# A nanobody against a bacterial MarR family protein

The starting design was a 116-residue nanobody (VHH) modelled on a bacterial MarR family protein.

Target sequence: MSMTKLAGAKPSTAKVAGEESRTVASANWTFMTNHTHVLLSLYRQPDQRLRDVAVAVGITERMVQRVVAELVEANYLMITKQGRCNRYTVNANLQLRHPLEKHHKIGELLDLLSLDPGDDQA

Starting nanobody: EVKLVESGGGLVQPGGSLRLSCAASGSISNFDDIGWYRQTPGKQRDLVADIMSFGVTFYGDSVKGRFTISRDNTKNTVYLQMNSLKPEDTAVYYCYGEDSDDEEYWGQGTQVTVSS

In silico complex, binder last:
């Protein structure tokens, strides 16, 4: 019953970040922070485990836990129990935090980054 | 193999307080979630309180403001402080945990009875 049957849901992003054309000069960086990536992962899949978020984002589970704690403290993220599972809800109407960004809501950013062609029906 | 053992249940008058303890036979730092569920006869187990490994807590709606969960990693113990107890809080209280390998653990339960 080893239930490793999570059936090939291998989040490919963590290791396929090997951008072949990118010559590594100093550091491998991205435009979005870990906070954004963690929020995005939970926004797309609200009932996943933080271990799965860690794989998808490419950081340690301890780092995900810290990021989640900060997001909850700042009220961007709420955690509820659904049965025995954690469910994460993003407070999408909150403004972004940096003065350059504060005219926009976090939900606008997350919706933009959720570029999959599927129609989400809320 | 980790085992969870509850203690601290008993009979208490309405308005009173109890503190439940859940002792783990191994390190609770390996649990992503650990906390308490309760069950009355004929009903499903309801969430009472849960604390995540990084300290985030949450509570069932009927106990918010009255119950407080905490953990002591050095003693591998989770506590539930229950204040302002009501007859509706009468139930068997189970310790529950889920470790980093997604294994679930349940204690055997401790009875809490709130009655005059």
């Amino acid at each position: 019953m080893s239930m490793t049957k999570l059936a090939g849901a291998k989040p490919s992003t963590a290791k396929v970040a090997g951008e072949e054309s990118r010559t590594v000069a100093s550091a491998n960086w991205t435009f979005m922070t870990n906070h954004t990536h963690v929020l995005l992962s939970l926004y797309r899949q609200p009932d996943q485990r933080l271990r799965d978020v860690a794989v998808a984002v490419g950081i340690t589970e301890r780092m995900v836990q810290r990021v989640v704690a900060e997001l909850v403290e700042a009220n961007y993220l709420m955690i509820t129990k659904q049965g025995r599972c954690n469910r994460y809800t993003v407070n999408a109407n909150l403004q972004l935090r940096h003065p350059l960004e504060k005219h926009h809501k976090i939900g606008e950013l997350l919706d933009l980054l959720s570029l999959d062609p599927g129609d989400d029906q809320a | 193999e980790v085992k969870l053992v509850e203690s601290g249940g008993g009979l208490v008058q309405p308005g009173g307080s109890l503190r439940l303890s859940c002792a783990a036979s191994g390190s609770i730092s390996n649990f992503d979630d650990i906390g308490w569920y309760r069950q009355t006869p004929g009903k499903q187990r309801d969430l009472v309180a849960d604390i995540m490994s990084f300290g985030v807590t949450f509570y069932g709606d009927s106990v918010k403001g009255r119950f407080t969960i905490s953990r002591d990693n050095t003693k591998n113990t989770v506590y539930l402080q229950m204040n302002s107890l009501k007859p509706e809080d009468t139930a068997v209280y189970y310790c529950y945990g889920e470790d980093s390998d997604d294994e679930e653990y349940w204690g055997q339960g401790t009875q809490v009875t709130v009655s005059s």

Residues are numbered sequentially along each chain, without an antibody numbering scheme. All structures and outcomes here came from computation, and none was measured at the bench.

The nanobody's CDR2 lay across a target helix and strand, with Phe54 on the helix and Phe58 on the strand. The target's Lys81 paired with binder Asp33 and Asp50. An acidic CDR3 formed salt bridges with target Arg49, Arg51 and Arg84, the last also flanked by binder Tyr37, Tyr96 and Trp106. A script chose each round's substitutions and applied them to the baseline, the best design up to that point.

## CDR1 and CDR2 along the helix and strand

Round 1, D33Q+F54L, was predicted to be tolerated, scarcely differing from the baseline, and was not adopted. In CDR1, Gln33 replaced the salt bridge to target Lys81 with a hydrogen bond and still bonded to Asn86. In CDR2, Phe54 had covered target Leu50, Gln65, Val68 and Ala69, whereas leucine rested on Gln65 and Arg66. Neither the charge nor the ring appeared essential, although opposing effects could have cancelled.

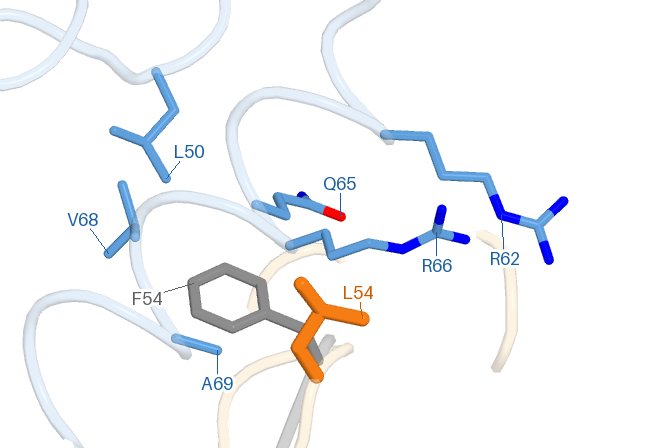
F54L beside target Leu50, Gln65, Arg66, Val68 and Ala69, with the old side chain gray, the new one orange and target residues blue. Only one of the repeated predictions is pictured each time, with dashes for its possible hydrogen bonds; the text counts only contacts that most of the models share.

With D32Y+F54Y in round 2, predicted affinity fell. Asp32 in CDR1 had sat near the like-charged target Glu61, so replacing it might have seemed attractive, but the variant could not be placed reliably. A bulky ring at 32 or a hydroxyl on the helix-facing ring at 54 could have been responsible.

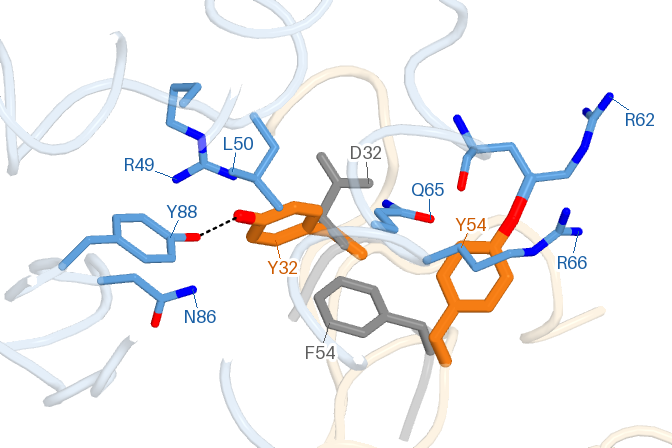
D32Y+F54Y with target Arg49, Leu50, Arg62, Gln65 and Asn86.

Round 3 introduced F58D in CDR2, which was expected to hurt. The phenylalanine had lain against target Ile79 and Lys81, and without it no dependable binding geometry emerged. Aspartate might in principle pair with the lysine, but this stretch of strand seemed to need a broad nonpolar face.

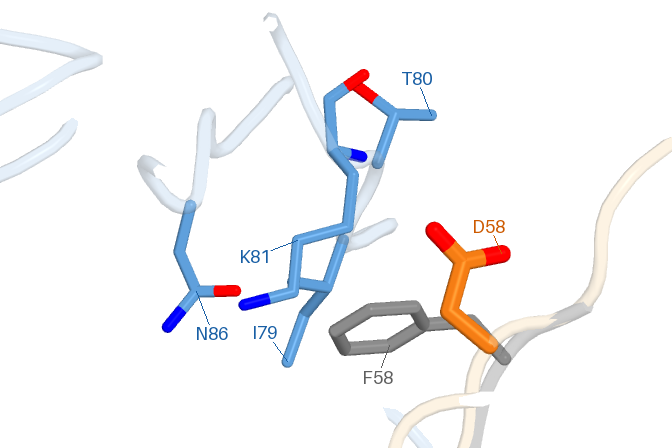
F58D laid onto the earlier design's pose, near target Ile79, Thr80, Lys81 and Asn86.

## Polar contacts of CDR1 and CDR3

In round 4, D33N+S100R was predicted to be advantageous and became the baseline. Asn33 kept the hydrogen bond to target Asn86 while giving up the Lys81 salt bridge. In CDR3, Arg100 bonded to target Arg51 through its backbone, just as serine had, and binder Met52 gained contact with target Ile79. These modest changes did not clearly explain the gain or assign it to either substitution.

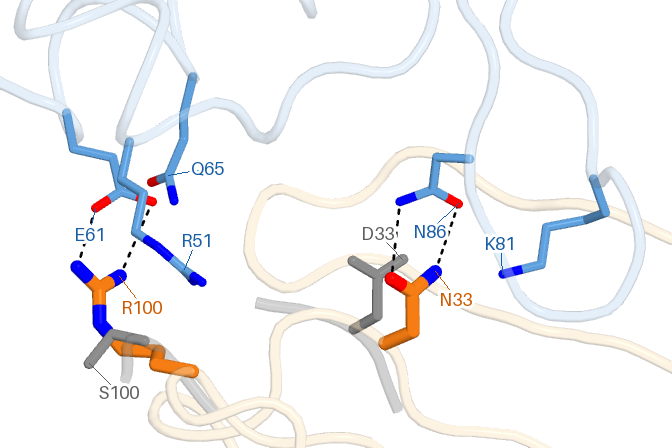
D33N+S100R among target Arg51, Glu61, Gln65, Lys81 and Asn86.

N33F+R100K followed in round 5, and the modelled interface deteriorated sharply, leaving no trustworthy pose. Phenylalanine could not make the side-chain hydrogen bond to target Asn86 that aspartate, glutamine and asparagine had all supplied. Lysine preserved both the charge at 100 and the backbone that had met target Arg51. That made position 33 the likelier culprit, though it was not tested alone.

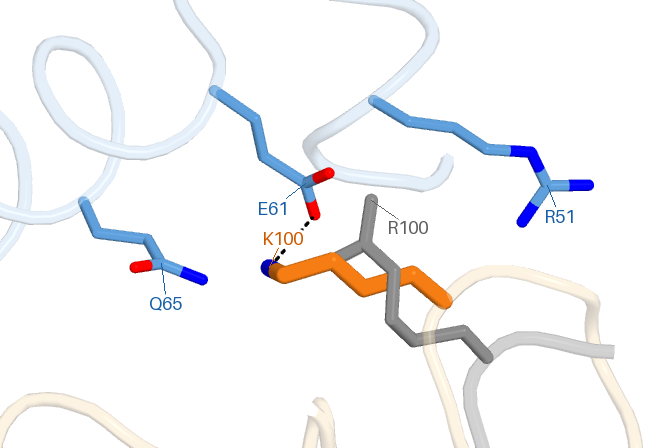
R100K near target Arg51, Glu61 and Gln65.

Round 6 reversed a CDR3 charge with E98K. Predicted affinity rose greatly, and the substitution was carried forward. Glu98 had paired with target Arg49, while Lys98 donated a hydrogen bond to the backbone of target Arg84. Binder Asp102 lost its salt bridges to Arg49 and Arg51, and Arg100 lost its backbone bond to Arg51, ending up near that like charge. A tally of ion pairs would have pointed the other way. Perhaps anchoring to the target's main chain seated the loop better.

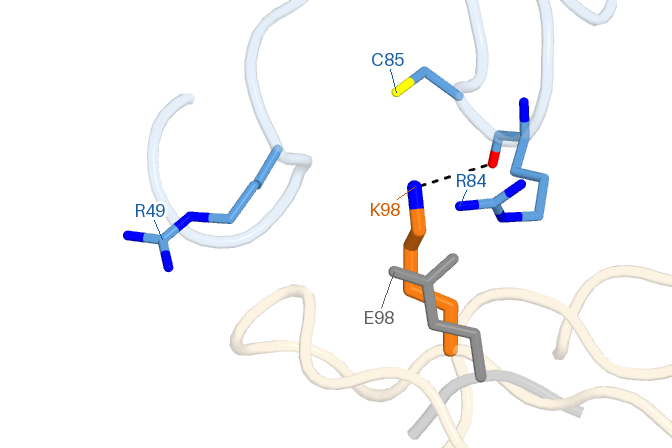
E98K with target Arg49, Arg84 and Cys85.

## The CDR2 surface and its neighbouring loops

M52F, in round 7, was predicted to be severely damaging. This CDR2 methionine had nestled against target Ile79 and Asn86, and the phenylalanine variant had no convincing placement. A flexible, unbranched chain probably fitted a space that a rigid ring could not.

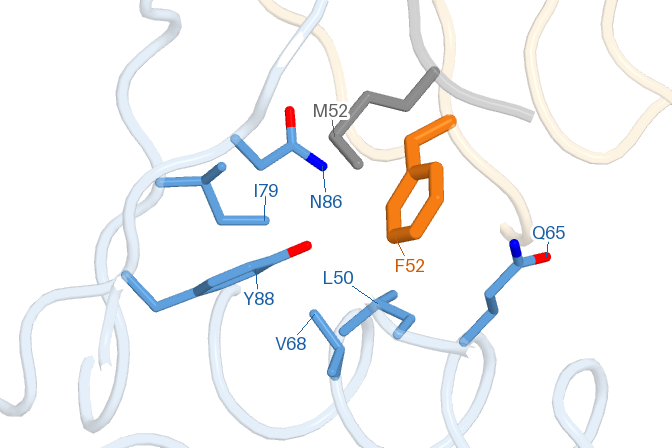
M52F near target Leu50, Val68, Ile79, Asn86 and Tyr88.

Round 8 combined F54M+D102W, and the modelled interaction got stronger, giving a new baseline. Met54 retained target Gln65, Val68 and Ala69 but released Leu50 and Ile79. In CDR3, Asp102 had been merely resting on target Arg49, and tryptophan spread across Asp47, Gln48 and Arg49. Binder Asp32 now lay against Leu50 and hydrogen-bonded to its backbone, while binder Ser53 added packing against Gln65. Broader loop coverage and a better-seated CDR1 were both plausible contributors, and neither substitution could claim the credit alone.

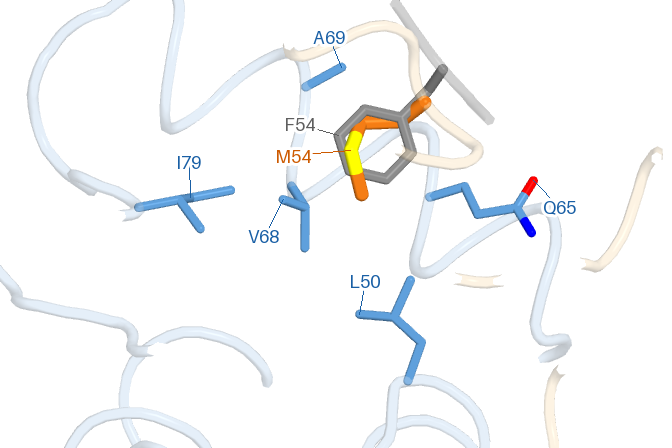
F54M against target Leu50, Gln65, Val68, Ala69 and Ile79.

After F58Y+D101H in round 9, predicted affinity fell steeply and the pose became uncertain. Phe58 had covered target Ile79, Thr80 and Lys81, where an added hydroxyl may have been hard to accommodate. Histidine at 101 in CDR3 removed the negative charge that had paired with target Arg51. Either change could have mattered.

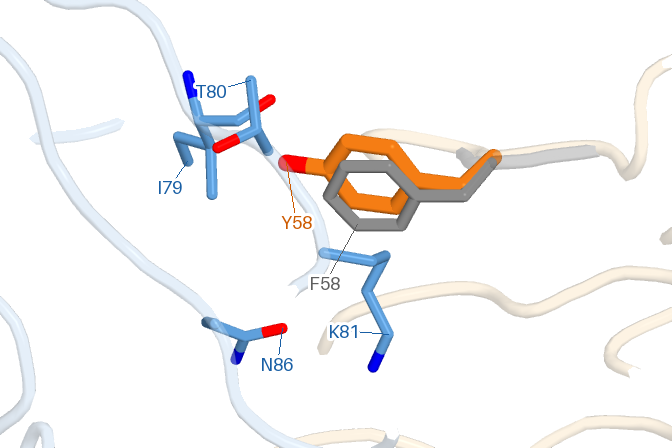
F58Y superposed on the earlier design's pose, beside target Ile79, Thr80, Lys81 and Asn86.

Round 10 tested D32I alone, and it was expected to hurt badly. The model no longer settled on a reliable complex. Isoleucine might look a natural partner for target Leu50, but its side chain could not hydrogen-bond to that residue's backbone as aspartate can. The site apparently called for a small polar group, consistent with the tyrosine in round 2.

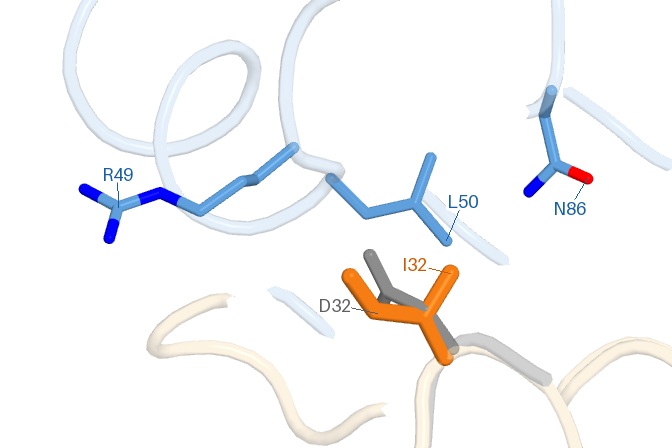
D32I placed on the earlier design's pose, near target Arg49, Leu50 and Asn86.

Round 11 brought M52Y+W102D, with which the modelled interaction got much weaker and lost any well-defined arrangement. Tyrosine again put a ring where methionine had met target Ile79 and Asn86, and aspartate withdrew the indole from the target's Asp47–Arg49 loop. Earlier baselines had held their pose with Asp102, so suspicion fell mainly on the ring.

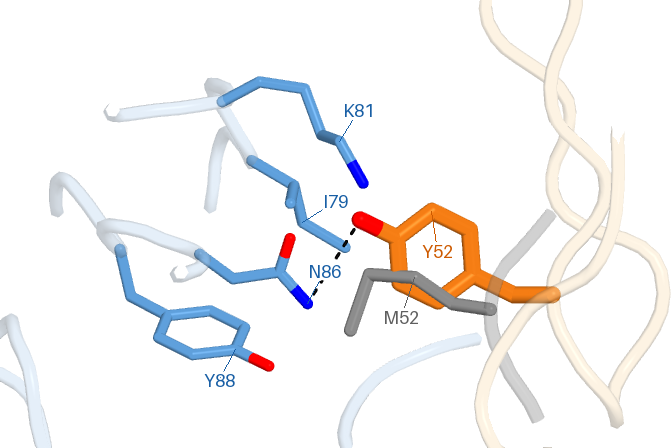
M52Y with target Ile79, Lys81, Asn86 and Tyr88.

## Around target Ile79 and Arg84

The conservative pair V56T+E104D in round 12 was predicted to be damaging. Val56 in CDR2 had packed against target Val72 and Ile79, while the similarly shaped but more polar threonine only grazed Ile79. The shorter Asp104 in CDR3 kept the salt bridge to target Arg84. Binder Asp32 let go of Leu50, and Lys98 exchanged its bond to the Arg84 backbone for simple packing. New contacts from binder Asp101 to Arg49 and Trp102 to Cys85 evidently did not compensate.

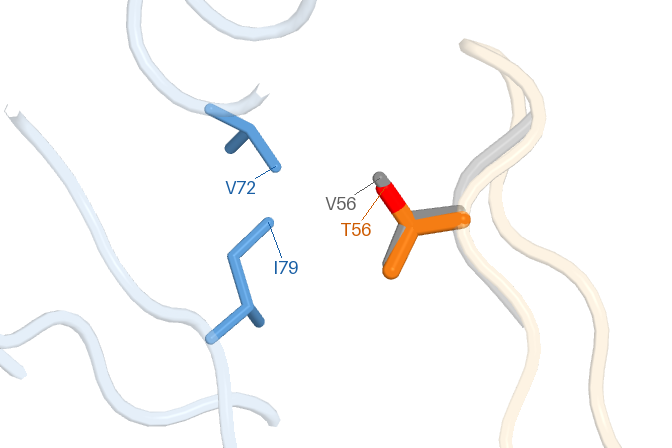
V56T beside target Val72 and Ile79.

With K98Y in round 13, the modelled interface deteriorated. Tyrosine leaned on target Cys85 instead of bonding to the Arg84 backbone. Binder Glu104 gained packing against Arg84, but framework Tyr37 lost it, and Asp32 lost its hydrogen bond to target Leu50. Lysine had now outperformed both glutamate and tyrosine, suggesting that its reach and backbone hydrogen bond were what counted.

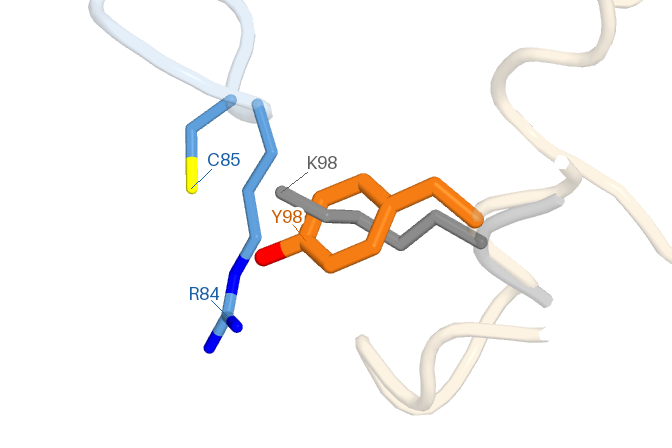
K98Y near target Arg84 and Cys85.

## CDR1 and CDR2 near target Leu50, Gln65 and Lys81

Round 14, S29Y+F58E, lowered predicted affinity drastically, and no credible pose remained. Ser29 in CDR1 had only brushed target Gln65, so there was little contact to lose, though tyrosine added bulk. Glutamate at 58 replaced the ring on target Ile79, Thr80 and Lys81 with a charge, echoing round 3.

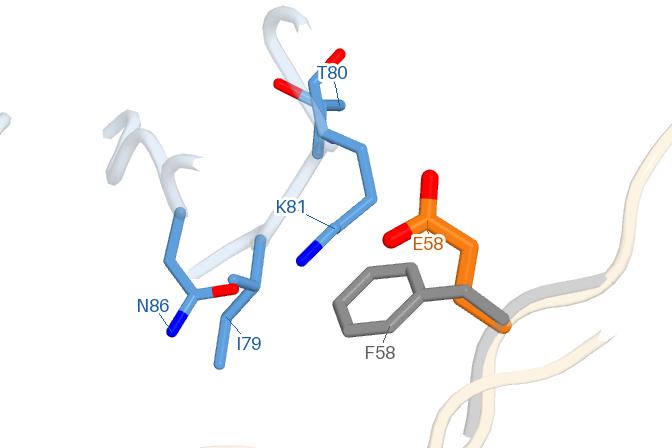
F58E overlaid on the earlier design's pose, with target Ile79, Thr80, Lys81 and Asn86.

D32F+F58Y in round 15 was expected to hurt considerably, and its placement was again unresolved. Phenylalanine removed the polar side chain facing target Leu50, and tyrosine added a hydroxyl by the Ile79–Lys81 strand. Since an apolar residue at 32 had already been damaging by itself, this said little about Tyr58.

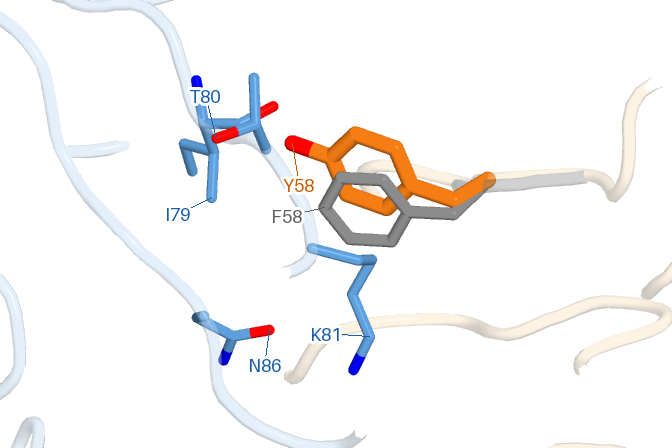
F58Y set on the earlier design's pose, next to target Ile79, Thr80, Lys81 and Asn86.

For D32V+S53K in round 16, the modelled interaction got far weaker, with no secure pose to inspect. Valine, though small, offered no side-chain hydrogen bond to target Leu50. In CDR2, a long, charged lysine replaced the compact serine that had bonded to and packed against target Gln65. The two effects could not be separated.

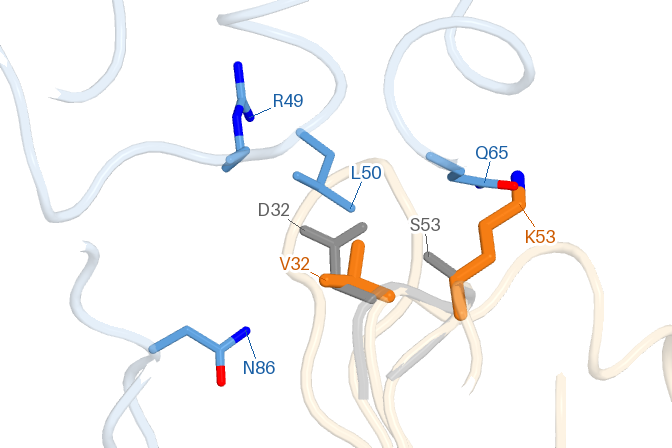
D32V+S53K laid onto the earlier design's pose, near target Arg49, Leu50, Gln65 and Asn86.

## What this target wants from a binder

The best design came from round 8 and carried D33N+F54M+E98K+S100R+D102W. Its interface was modelled with confidence, and its predicted affinity was far above that of the start.

Final nanobody: EVKLVESGGGLVQPGGSLRLSCAASGSISNFDNIGWYRQTPGKQRDLVADIMSMGVTFYGDSVKGRFTISRDNTKNTVYLQMNSLKPEDTAVYYCYGKDRDWEEYWGQGTQVTVSS

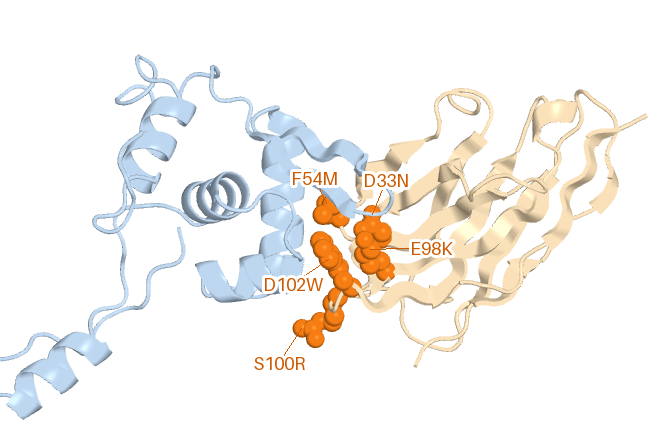
The whole final complex, with the target pale blue, the binder pale orange and side chains that differ from the start as orange spheres.

The predictions favored a nonpolar CDR2 surface over the target's helix and strand: flexible Met52 and aromatic Phe58 at Ile79, Val56 at Val72 and Ile79, and Met54 on Gln65, Val68 and Ala69. Position 54 seemed to have some latitude. They also favored well-placed hydrogen bonds, most clearly from binder Lys98 to the Arg84 backbone and from Asp32 to the Leu50 backbone, with Asn33 meeting Asn86 and Ser53 meeting Gln65.

Around these, the preferred model paired binder Asp50, Arg100, Asp101 and Glu104 with target Lys81, Glu61, Arg51 and Arg84, respectively. Binder Trp102 covered the Asp47–Arg49 loop, and Tyr37, Tyr96 and Trp106 packed around Arg84, although none of these contacts was tested in isolation.

The predictions argued against hydrophobic or bulky residues at binder position 32, rings at 52, acids at 58, and glutamate or tyrosine at 98. Phe33, Lys53, Thr56 and Tyr58 were suspect too, but appeared only alongside other substitutions. Although the site was rich in arginine and lysine, the models favored fit and backbone hydrogen bonding over simply supplying negative charge.